# A nanobody against prefoldin subunit beta

The target is the beta subunit of prefoldin, a molecular chaperone, from the archaeal family Thermoproteaceae. The site is a mostly helical surface formed by segments near the two ends of the chain, and the nanobody meets it mainly through CDR3.

Target sequence: MSSLPPSVRADLEKLQELDTQLQSLLLKKQQYEAELKDIDRAISEIEKLAPDAKLYKAVGTFLILVNKDQAMQDLKDRKELLDLHIKTLAKQEQMLRKQMSDIEARVNSLMQGGSVGAGAAPGGG

Starting nanobody: QVQLQESGGGLVQAGGSLRLTCALSERAANAESFGWFRQPPGKEREFVASLSTRGGLTHYTDSVKGRFTISRDNAENTLYLQMNSLKTEDTAVYYCAAADIYAGSIALLYDYWGQGTQVTVSS

The two are predicted to dock like this:
């Protein structure tokens, strides 16, 4: 380890930081995707209702009566926002994965010919 | 104690399939990264595939992409490499490896290694 160039050590540290950022981003993206699935299901069910169906929207501790058209518009607006958030996170994910891939390629190039011994016992380094 | 043991190697004809198995001790099963590496005859060990426990991230070297699949069975503490459409250039000793941190394709980050299993692909 102390024989590694400082730039390689910095790259390995950066790789761990990027992995941490990627894990946080993937969790957030998963949360938005789950909400989007719930919204798509709600839209599908509400579309089946009569035009004069009565629905209730939760606003804090209150339930507010809304009609089908208003409920559909609210869900479509939320869906549009979630789609935008998911696209933004996907772009950030692509950038993180590229940064990590670039670091891995550079480290592997610099360490070419320095491999861990084949068939080594556990803990070989 | 951290132990990894490969099995499932053997002789197979080109175009065939083979599934490699890596038995993981309980300690090894808690690792963050898992990888498969191979050493072709007369060549240095090279990266094949990796699996990150967090995020489920997989990577494959270009020459195996679409043909090989890394996977894990947590209930059996077993790592797999499914190898389809095998080619003669896939002939190598295959090693499974594990690391307690994100390691990806970087062999030097893998602390724990198996003994290797021979895969020979005949034309």
């Amino acid at each position: 380890m102390s024989s590694l160039p400082p730039s390689v050590r910095a790259d390995l540290e950066k790789l761990q930081e990027l992995d941490t950022q990627l894990q946080s981003l993937l969790l957030k993206k998963q949360q938005y995707e789950a909400e989007l699935k719930d919204i798509d299901r709600a839209i599908s069910e509400i579309e089946k209702l009569a035009p004069d169906a009565k629905l209730y929207k939760a606003v804090g501790t209150f339930l507010i009566l809304v009609n089908k058209d208003q409920a559909m518009q609210d869900l479509k607006d939320r869906k549009e926002l979630l789609d935008l958030h998911i696209k933004t996170l996907a772009k950030q994910e692509q950038m993180l994965r590229k940064q990590m891939s670039d670091i891995e390629a550079r480290v592997n190039s610099l360490m070419q010919g320095g491999s861990v011994g084949a068939g080594a016992a556990p803990g070989g380094g | 104690q951290v132990q990894l043991q490969e099995s499932g190697g053997g002789l197979v004809q080109a175009g065939g399939s083979l599934r490699l198995t890596c038995a993981l001790s309980e300690r090894a099963a808690n690792a963050e990264s898992f990888g498969w590496f191979r050493q072709p005859p007369g060549k240095e060990r090279e990266f094949v595939a990796s699996l990150s426990t967090r995020g489920g991230l997989t990577h494959y070297t270009d020459s195996v992409k679409g043909r090989f699949t890394i996977s894990r069975d947590n209930a059996e503490n077993t790592l797999y490499l499914q190898m389809n459409s095998l080619k003669t250039e896939d002939t190598a000793v295959y090693y499974c490896a594990a690391a307690d941190i994100y390691a990806g394709s970087i062999a030097l980050l893998y602390d724990y290694w198996g003994q290797g299993t021979q895969v020979t692909v005949s034309s």

Residues are numbered sequentially along each chain, not by an antibody scheme. All structures and binding outcomes here come from calculation, and none has been measured. Every edit is to the binder, and each variant is built on and compared with the reference, the best design up to that point.

## The CDR3 contact patch and its surroundings

The first variant is S105N + L108F. Binder S105 hydrogen-bonds to the target's E104 and N108, and binder L108 rests against the target's M111. The predicted effect is strongly negative. The variant has no reliable placement on the target, so its contacts cannot be read. One possibility is that the longer asparagine upsets the serine's hydrogen-bond geometry.

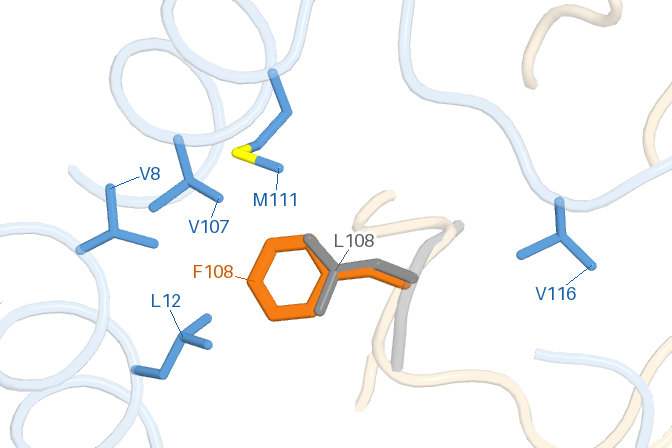
L108F overlaid on the reference pose near target L12, V107 and M111, with the old side chain gray, the new one orange and target residues blue. Each close-up shows one of several predicted models, with close polar atoms joined by dashes; the text goes by what most predictions agree on, which may be fewer bonds.

R54K + Y102H changes an arginine lying against target Q23 and a tyrosine that packs on target L15, D19 and M100 while hydrogen-bonding to Q16 and E104. Predicted affinity falls sharply, and no dependable pose emerges. Histidine is smaller and more polar than tyrosine and may fill that spot poorly, although the lysine could also contribute.

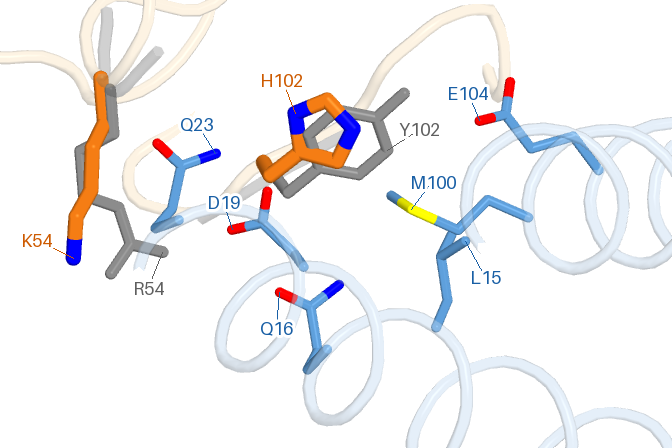
Y102H and R54K overlaid on the reference pose, with target L15, D19, Q23, M100 and E104.

S105F + D111F replaces the serine bonded to target E104 and N108, along with a binder aspartate that has no consistent contact. The calculation strongly disfavors the pair and leaves its position uncertain. Phenylalanine cannot make the serine's side-chain hydrogen bonds, which is a plausible cause.

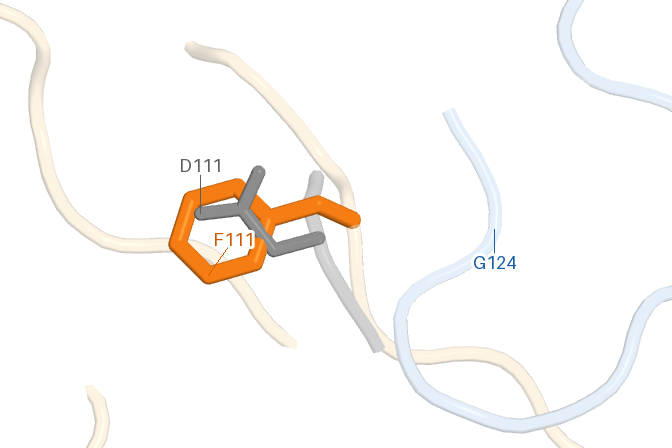
D111F overlaid on the reference pose, beside target G124.

In L57W + L108K, the first leucine only grazes target R97, while the second lies on target M111. This is a much poorer predicted binder, without a settled pose. A charged lysine probably suits the methionine's nonpolar surroundings badly, but the tryptophan's share is unknown.

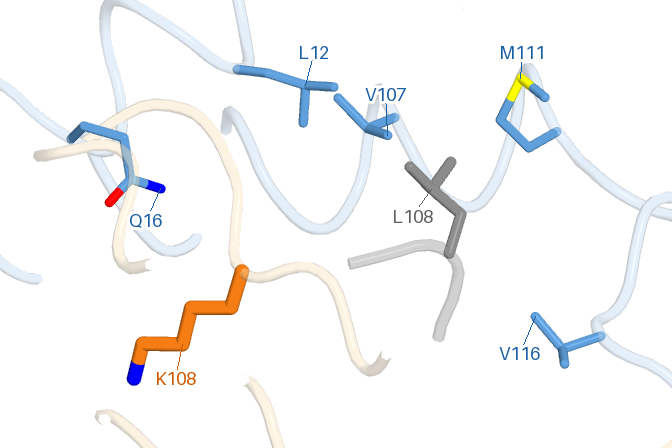
L108K overlaid on the reference pose, near target L12, V107 and M111.

R54T + I101L + Y102K alters the residues facing target Q23, Q16 and the L15/M100 patch, respectively. It is predicted to destabilize the complex greatly, and no trustworthy arrangement is found. Putting a flexible, charged chain where an aromatic ring covers nonpolar surface may be costly.

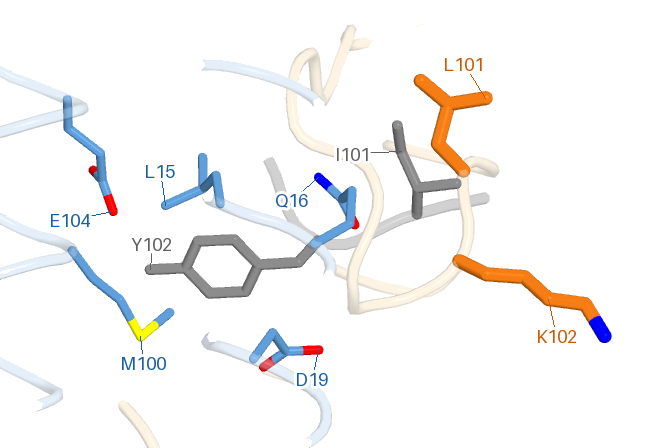
Y102K and I101L overlaid on the reference pose, with target L15, Q16, D19, M100 and E104.

L57D + Y102L + L108W edits the leucine skimming target R97, the tyrosine on target L15 and M100, and the leucine on target M111. Predicted affinity drops steeply, with no credible pose to inspect. Leucine at 102 lacks tyrosine's flat ring and reach, and tryptophan may be too bulky at 108, but these effects cannot be separated. The starting design remains the reference.

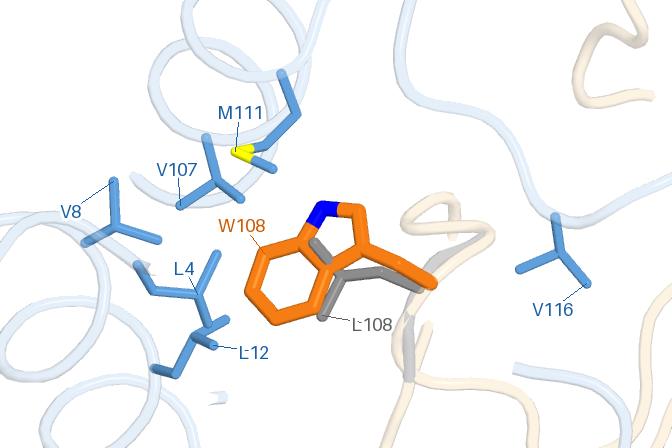
L108W overlaid on the reference pose, among target L4, V8, L12, V107 and M111.

## CDR2 positions 55 and 57

G55I + L57Y + L108F changes two CDR2 residues that only brush target L26 and R97, plus the CDR3 leucine on target M111. The predicted effect is positive, and this variant becomes the reference.

The pose shifts. Binder I55 packs against target Q23, L26 and L27. Binder Y57 lies on target L22, Q23, L26 and R97 and hydrogen-bonds to D19. Binder F108 reaches target L4, L12 and V107 as well as M111. Elsewhere, binder T58 and S105 gain backbone hydrogen bonds to target R97 and N108, respectively, and binder W113 meets target A121. Covering more hydrophobic surface with both loops probably explains the gain, though no single edit can be credited. Since L108F is accepted here, S105N is the likelier problem in the first variant.

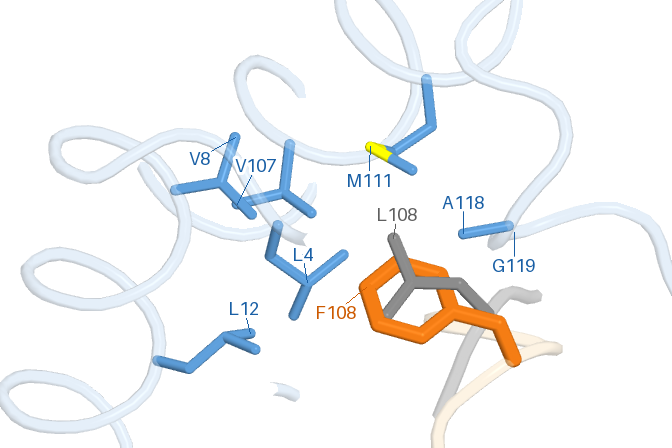
L108F with target L4, V8, L12, V107 and M111.

I55W + I101R replaces the isoleucines on target Q23, L26 and L27 and on target Q16. Predicted affinity is essentially unchanged, and the reference stays. Binder W55 keeps the isoleucine's partners and extends to target Q30, but R101 only skims target M1 and Q16, and binder Y57 stops packing on Q23. Position 55 appears to have room for a large ring, with gains and losses perhaps cancelling.

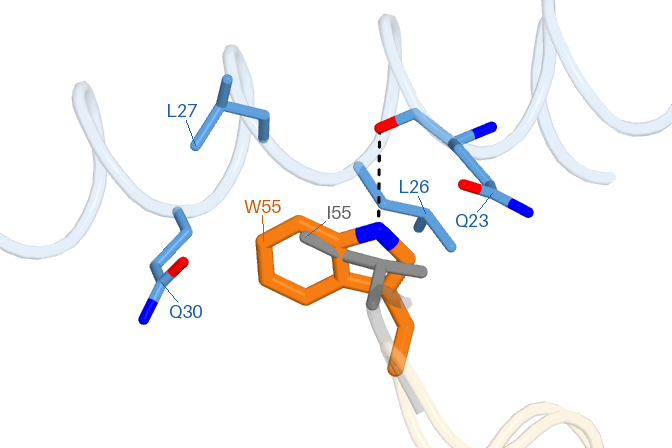
I55W with target Q23, L26, L27 and Q30.

I55L + Y102F changes the same CDR2 isoleucine and the tyrosine that packs on target L15, D19, M100 and E104 and bonds to Q16 and E104. The variant is heavily disfavored by the calculation. In a shifted pose, binder L55 retains only target Q23, and Y57 loses its contacts with target D19, Q23 and L26. Binder F102 keeps most of the tyrosine's partners but lets go of target E104. The widespread loss around CDR2 suggests that side-chain shape at 55 matters, even between isomers.

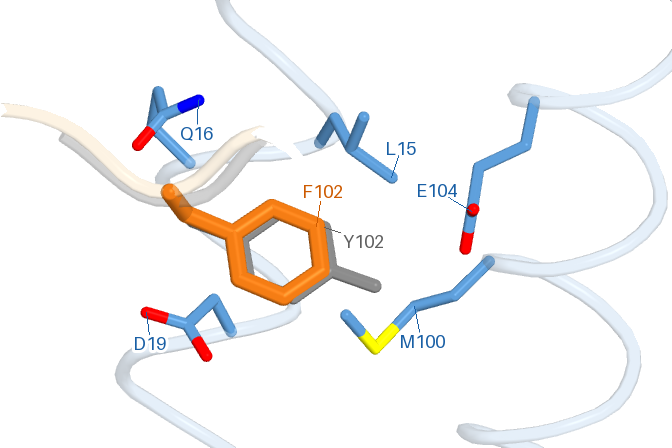
Y102F with target L15, Q16, D19, M100 and E104.

## Binder positions 52 and 106

S52Y + I106A edits a serine in faint contact with target D19 and Q23 and an isoleucine packed on target E104 and V107. The result is a far poorer predicted binder whose placement is unresolved. Alanine would leave much of the isoleucine's space empty, and a rigid ring may fit badly at 52.

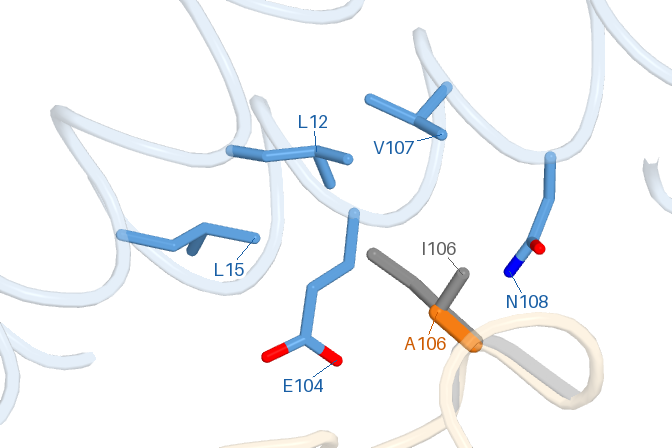
I106A overlaid on the reference pose, near target L12, L15, E104, V107 and N108.

I55Q + I106R replaces the isoleucines on target Q23, L26 and L27 and on target E104 and V107. The predicted effect is large and negative, and the pose cannot be trusted. Both edits put polar groups against hydrophobic side chains, and any attraction between the arginine and target E104 seems insufficient to compensate.

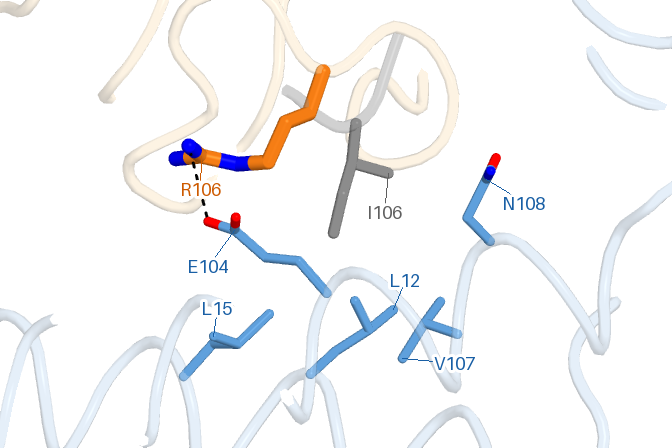
I106R with target L12, L15, E104, V107 and N108.

E32K + S52R changes a CDR1 glutamate with no lasting target contact and the serine at the edge of target D19 and Q23. The pair is predicted to stabilize the complex and is carried forward as the new reference.

Binder R52 packs on target D19 and Q23 and forms a salt bridge with D19, which binder K32 touches lightly. In exchange, binder R54 loses its hydrogen bond and packing with target Q23, and I55 stops packing on that residue. The likely benefit is charge complementarity around the aspartate. The arginine makes the more direct contact, but reversing the nearby charge at 32 may also help.

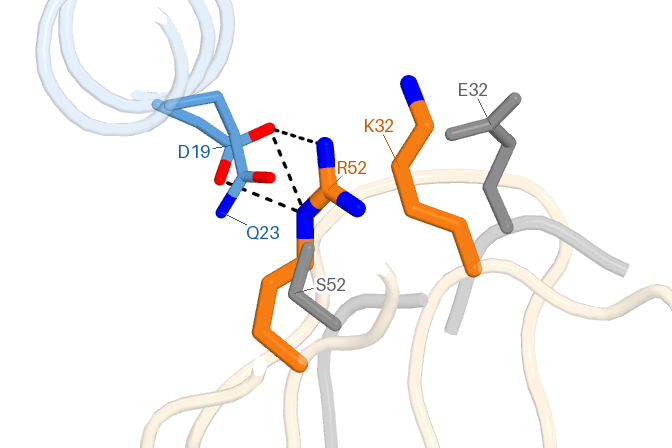
S52R and E32K with target D19 and Q23.

## Binder Y102 and the CDR2 side of the site

Y57N + Y102Q + G104K replaces the tyrosine on target L22, L26 and R97, the tyrosine spanning target L15, Q16, D19, M100 and E104, and a glycine just touching target E104. Predicted affinity falls. Binder K104 forms a salt bridge with target E104, and N57 hydrogen-bonds to target Q23, but the packing at 57 is gone and Q102 holds only target Q16 and D19. The backbone hydrogen bonds of binder I55 and T58 also disappear. The new polar contacts apparently do not repay the loss of both rings.

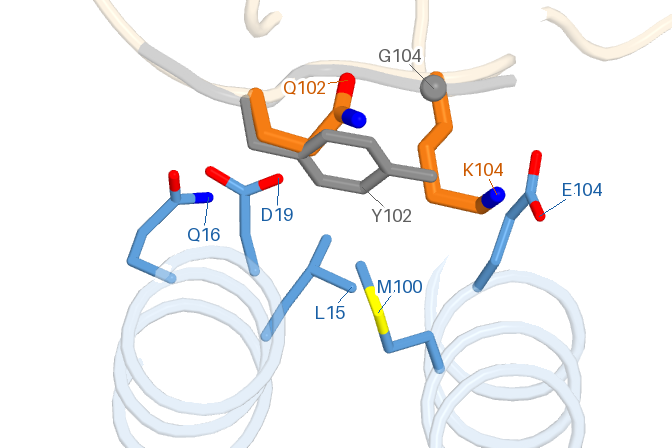
Y102Q and G104K with target L15, Q16, D19, M100 and E104.

T53Q + Y102F alters a threonine that grazes target Q23 and the tyrosine whose side chain hydrogen-bonds to target E104. The predicted effect is neutral, so the reference is kept. Binder Q53 stays peripheral, while F102 preserves the packing and the backbone hydrogen bond to target Q16, losing only the bond to E104. The ring therefore seems more important than the hydroxyl, which points to I55L as the likelier cause of the drop with I55L + Y102F.

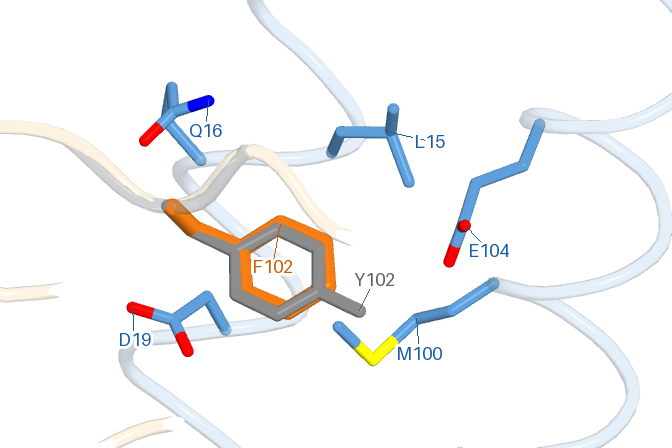
Y102F with target L15, Q16, D19, M100 and E104.

T53N + I55Q + I101S edits the same threonine, the isoleucine that packs on target L26 and L27 with a backbone hydrogen bond to Q23, and the isoleucine on target Q16. The calculation disfavors it by a wide margin. Binder N53 has no regular contact, Q55 lies on target Q23 and L26 but misses L27, and S101 hardly reaches target Q16. Binder T58 also loses its bond to target R97. Reduced nonpolar packing is the probable cost.

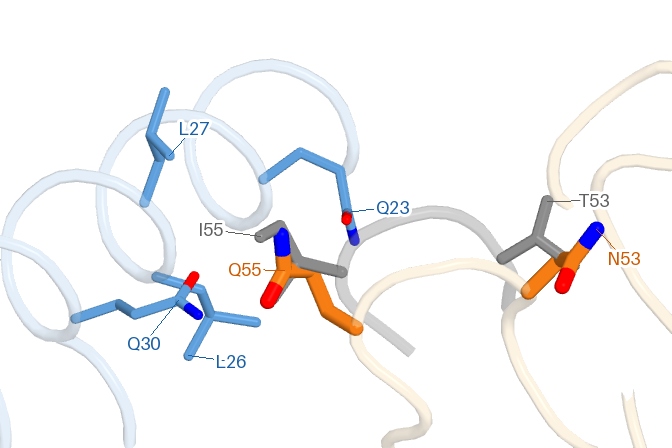
I55Q and T53N with target Q23, L26, L27 and Q30.

## CDR3 between target E104 and the N-terminus

I101L + S105E + L109I changes the binder residues on target Q16, on E104 and N108, and on M1 and L12, respectively. Predicted affinity falls a long way, and the calculation settles on no pose. A glutamate at 105 would face the target's E104, so repulsion is plausible, although the two isomer swaps may also disturb the fit.

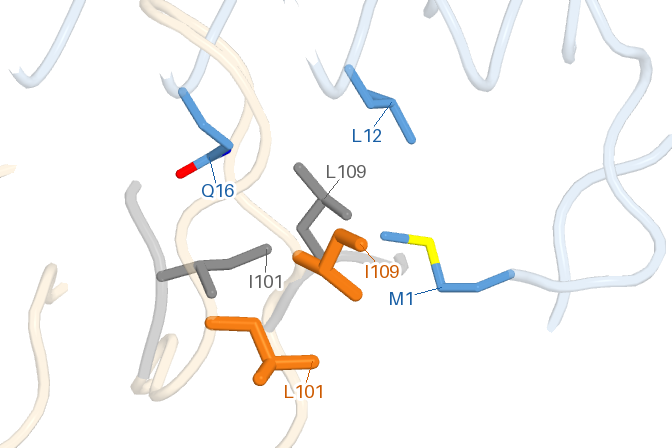
L109I and I101L overlaid on the reference pose, with target M1, L12 and Q16.

G104P + S105T replaces the glycine beside target E104 and the serine bonded to target E104 and N108. It is a poorer predicted binder. Binder P104 packs on target E104, and T105 keeps the side-chain hydrogen bonds but not the backbone one. Binder Y102 no longer packs on E104, and T58 loses its bond to target R97. Proline's rigidity or threonine's extra methyl may distort the loop.

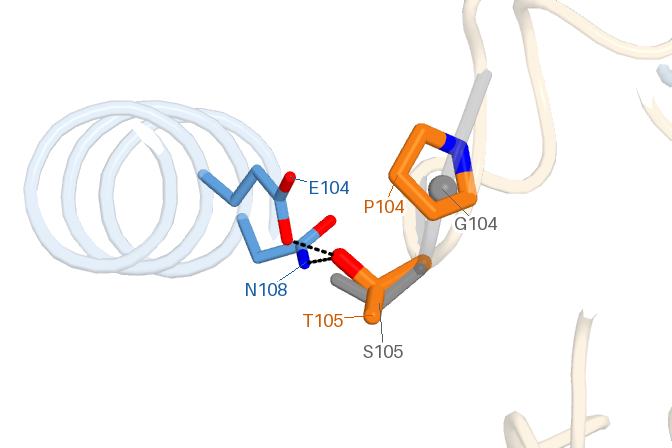
S105T and G104P with target E104 and N108.

R54Y + L109V edits an arginine now in only light contact with target Q23 and the leucine on target M1 and L12. It is predicted to destabilize the complex severely, with no reliable pose. Valine may be too short to reach the leucine's partners, but the known contacts do not readily explain so large a drop.

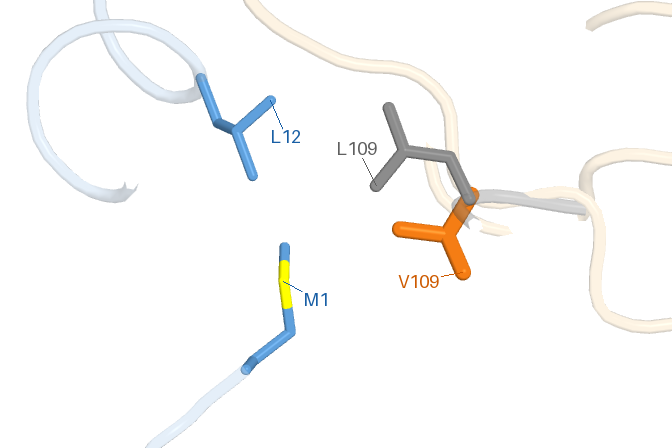
L109V overlaid on the reference pose, with target M1 and L12.

## The resulting interface

The best design overall carries E32K + S52R + G55I + L57Y + L108F. It is a far better predicted binder than the start, and its modelled interface is moderately confident.

Final nanobody: QVQLQESGGGLVQAGGSLRLTCALSERAANAKSFGWFRQPPGKEREFVASLRTRIGYTHYTDSVKGRFTISRDNAENTLYLQMNSLKTEDTAVYYCAAADIYAGSIAFLYDYWGQGTQVTVSS

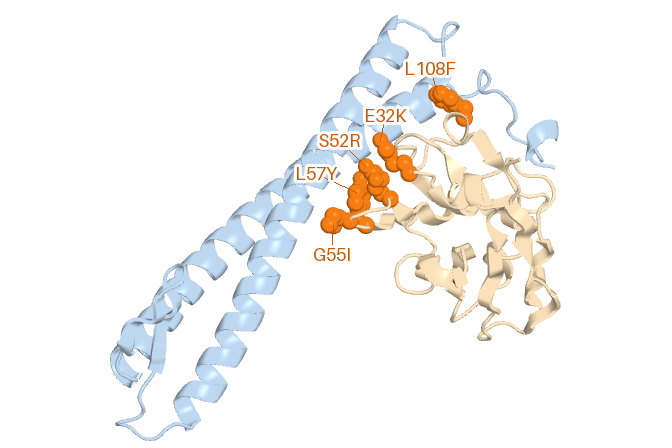
The whole final complex, with the target pale blue, the binder pale orange and side chains that differ from the start as orange spheres.

The predictions favor hydrophobic coverage by both CDR2 and CDR3. In CDR2, that means isoleucine, or possibly tryptophan, at 55 against target L26 and L27, and tyrosine at 57 against target L22, L26 and R97. Positive charge near target D19 is favored, supplied by binder R52 together with K32.

In CDR3, the predictions favor an aromatic ring at 102, tyrosine or phenylalanine, over target L15 and M100, and a small serine at 105 bonding to target E104 and N108. Binder I101 rests on target Q16, while I106, F108 and L109 cover the nonpolar patch around target L12, V107 and M111.

Because every variant combines edits, the cautions are inferences. The predictions argue against leucine or glutamine at 55, smaller or charged residues at 102, anything larger than serine at 105, and shrinking or charging the hydrophobic residues at 106, 108 and 109. A new salt bridge appears useful when the surrounding hydrophobic packing is preserved.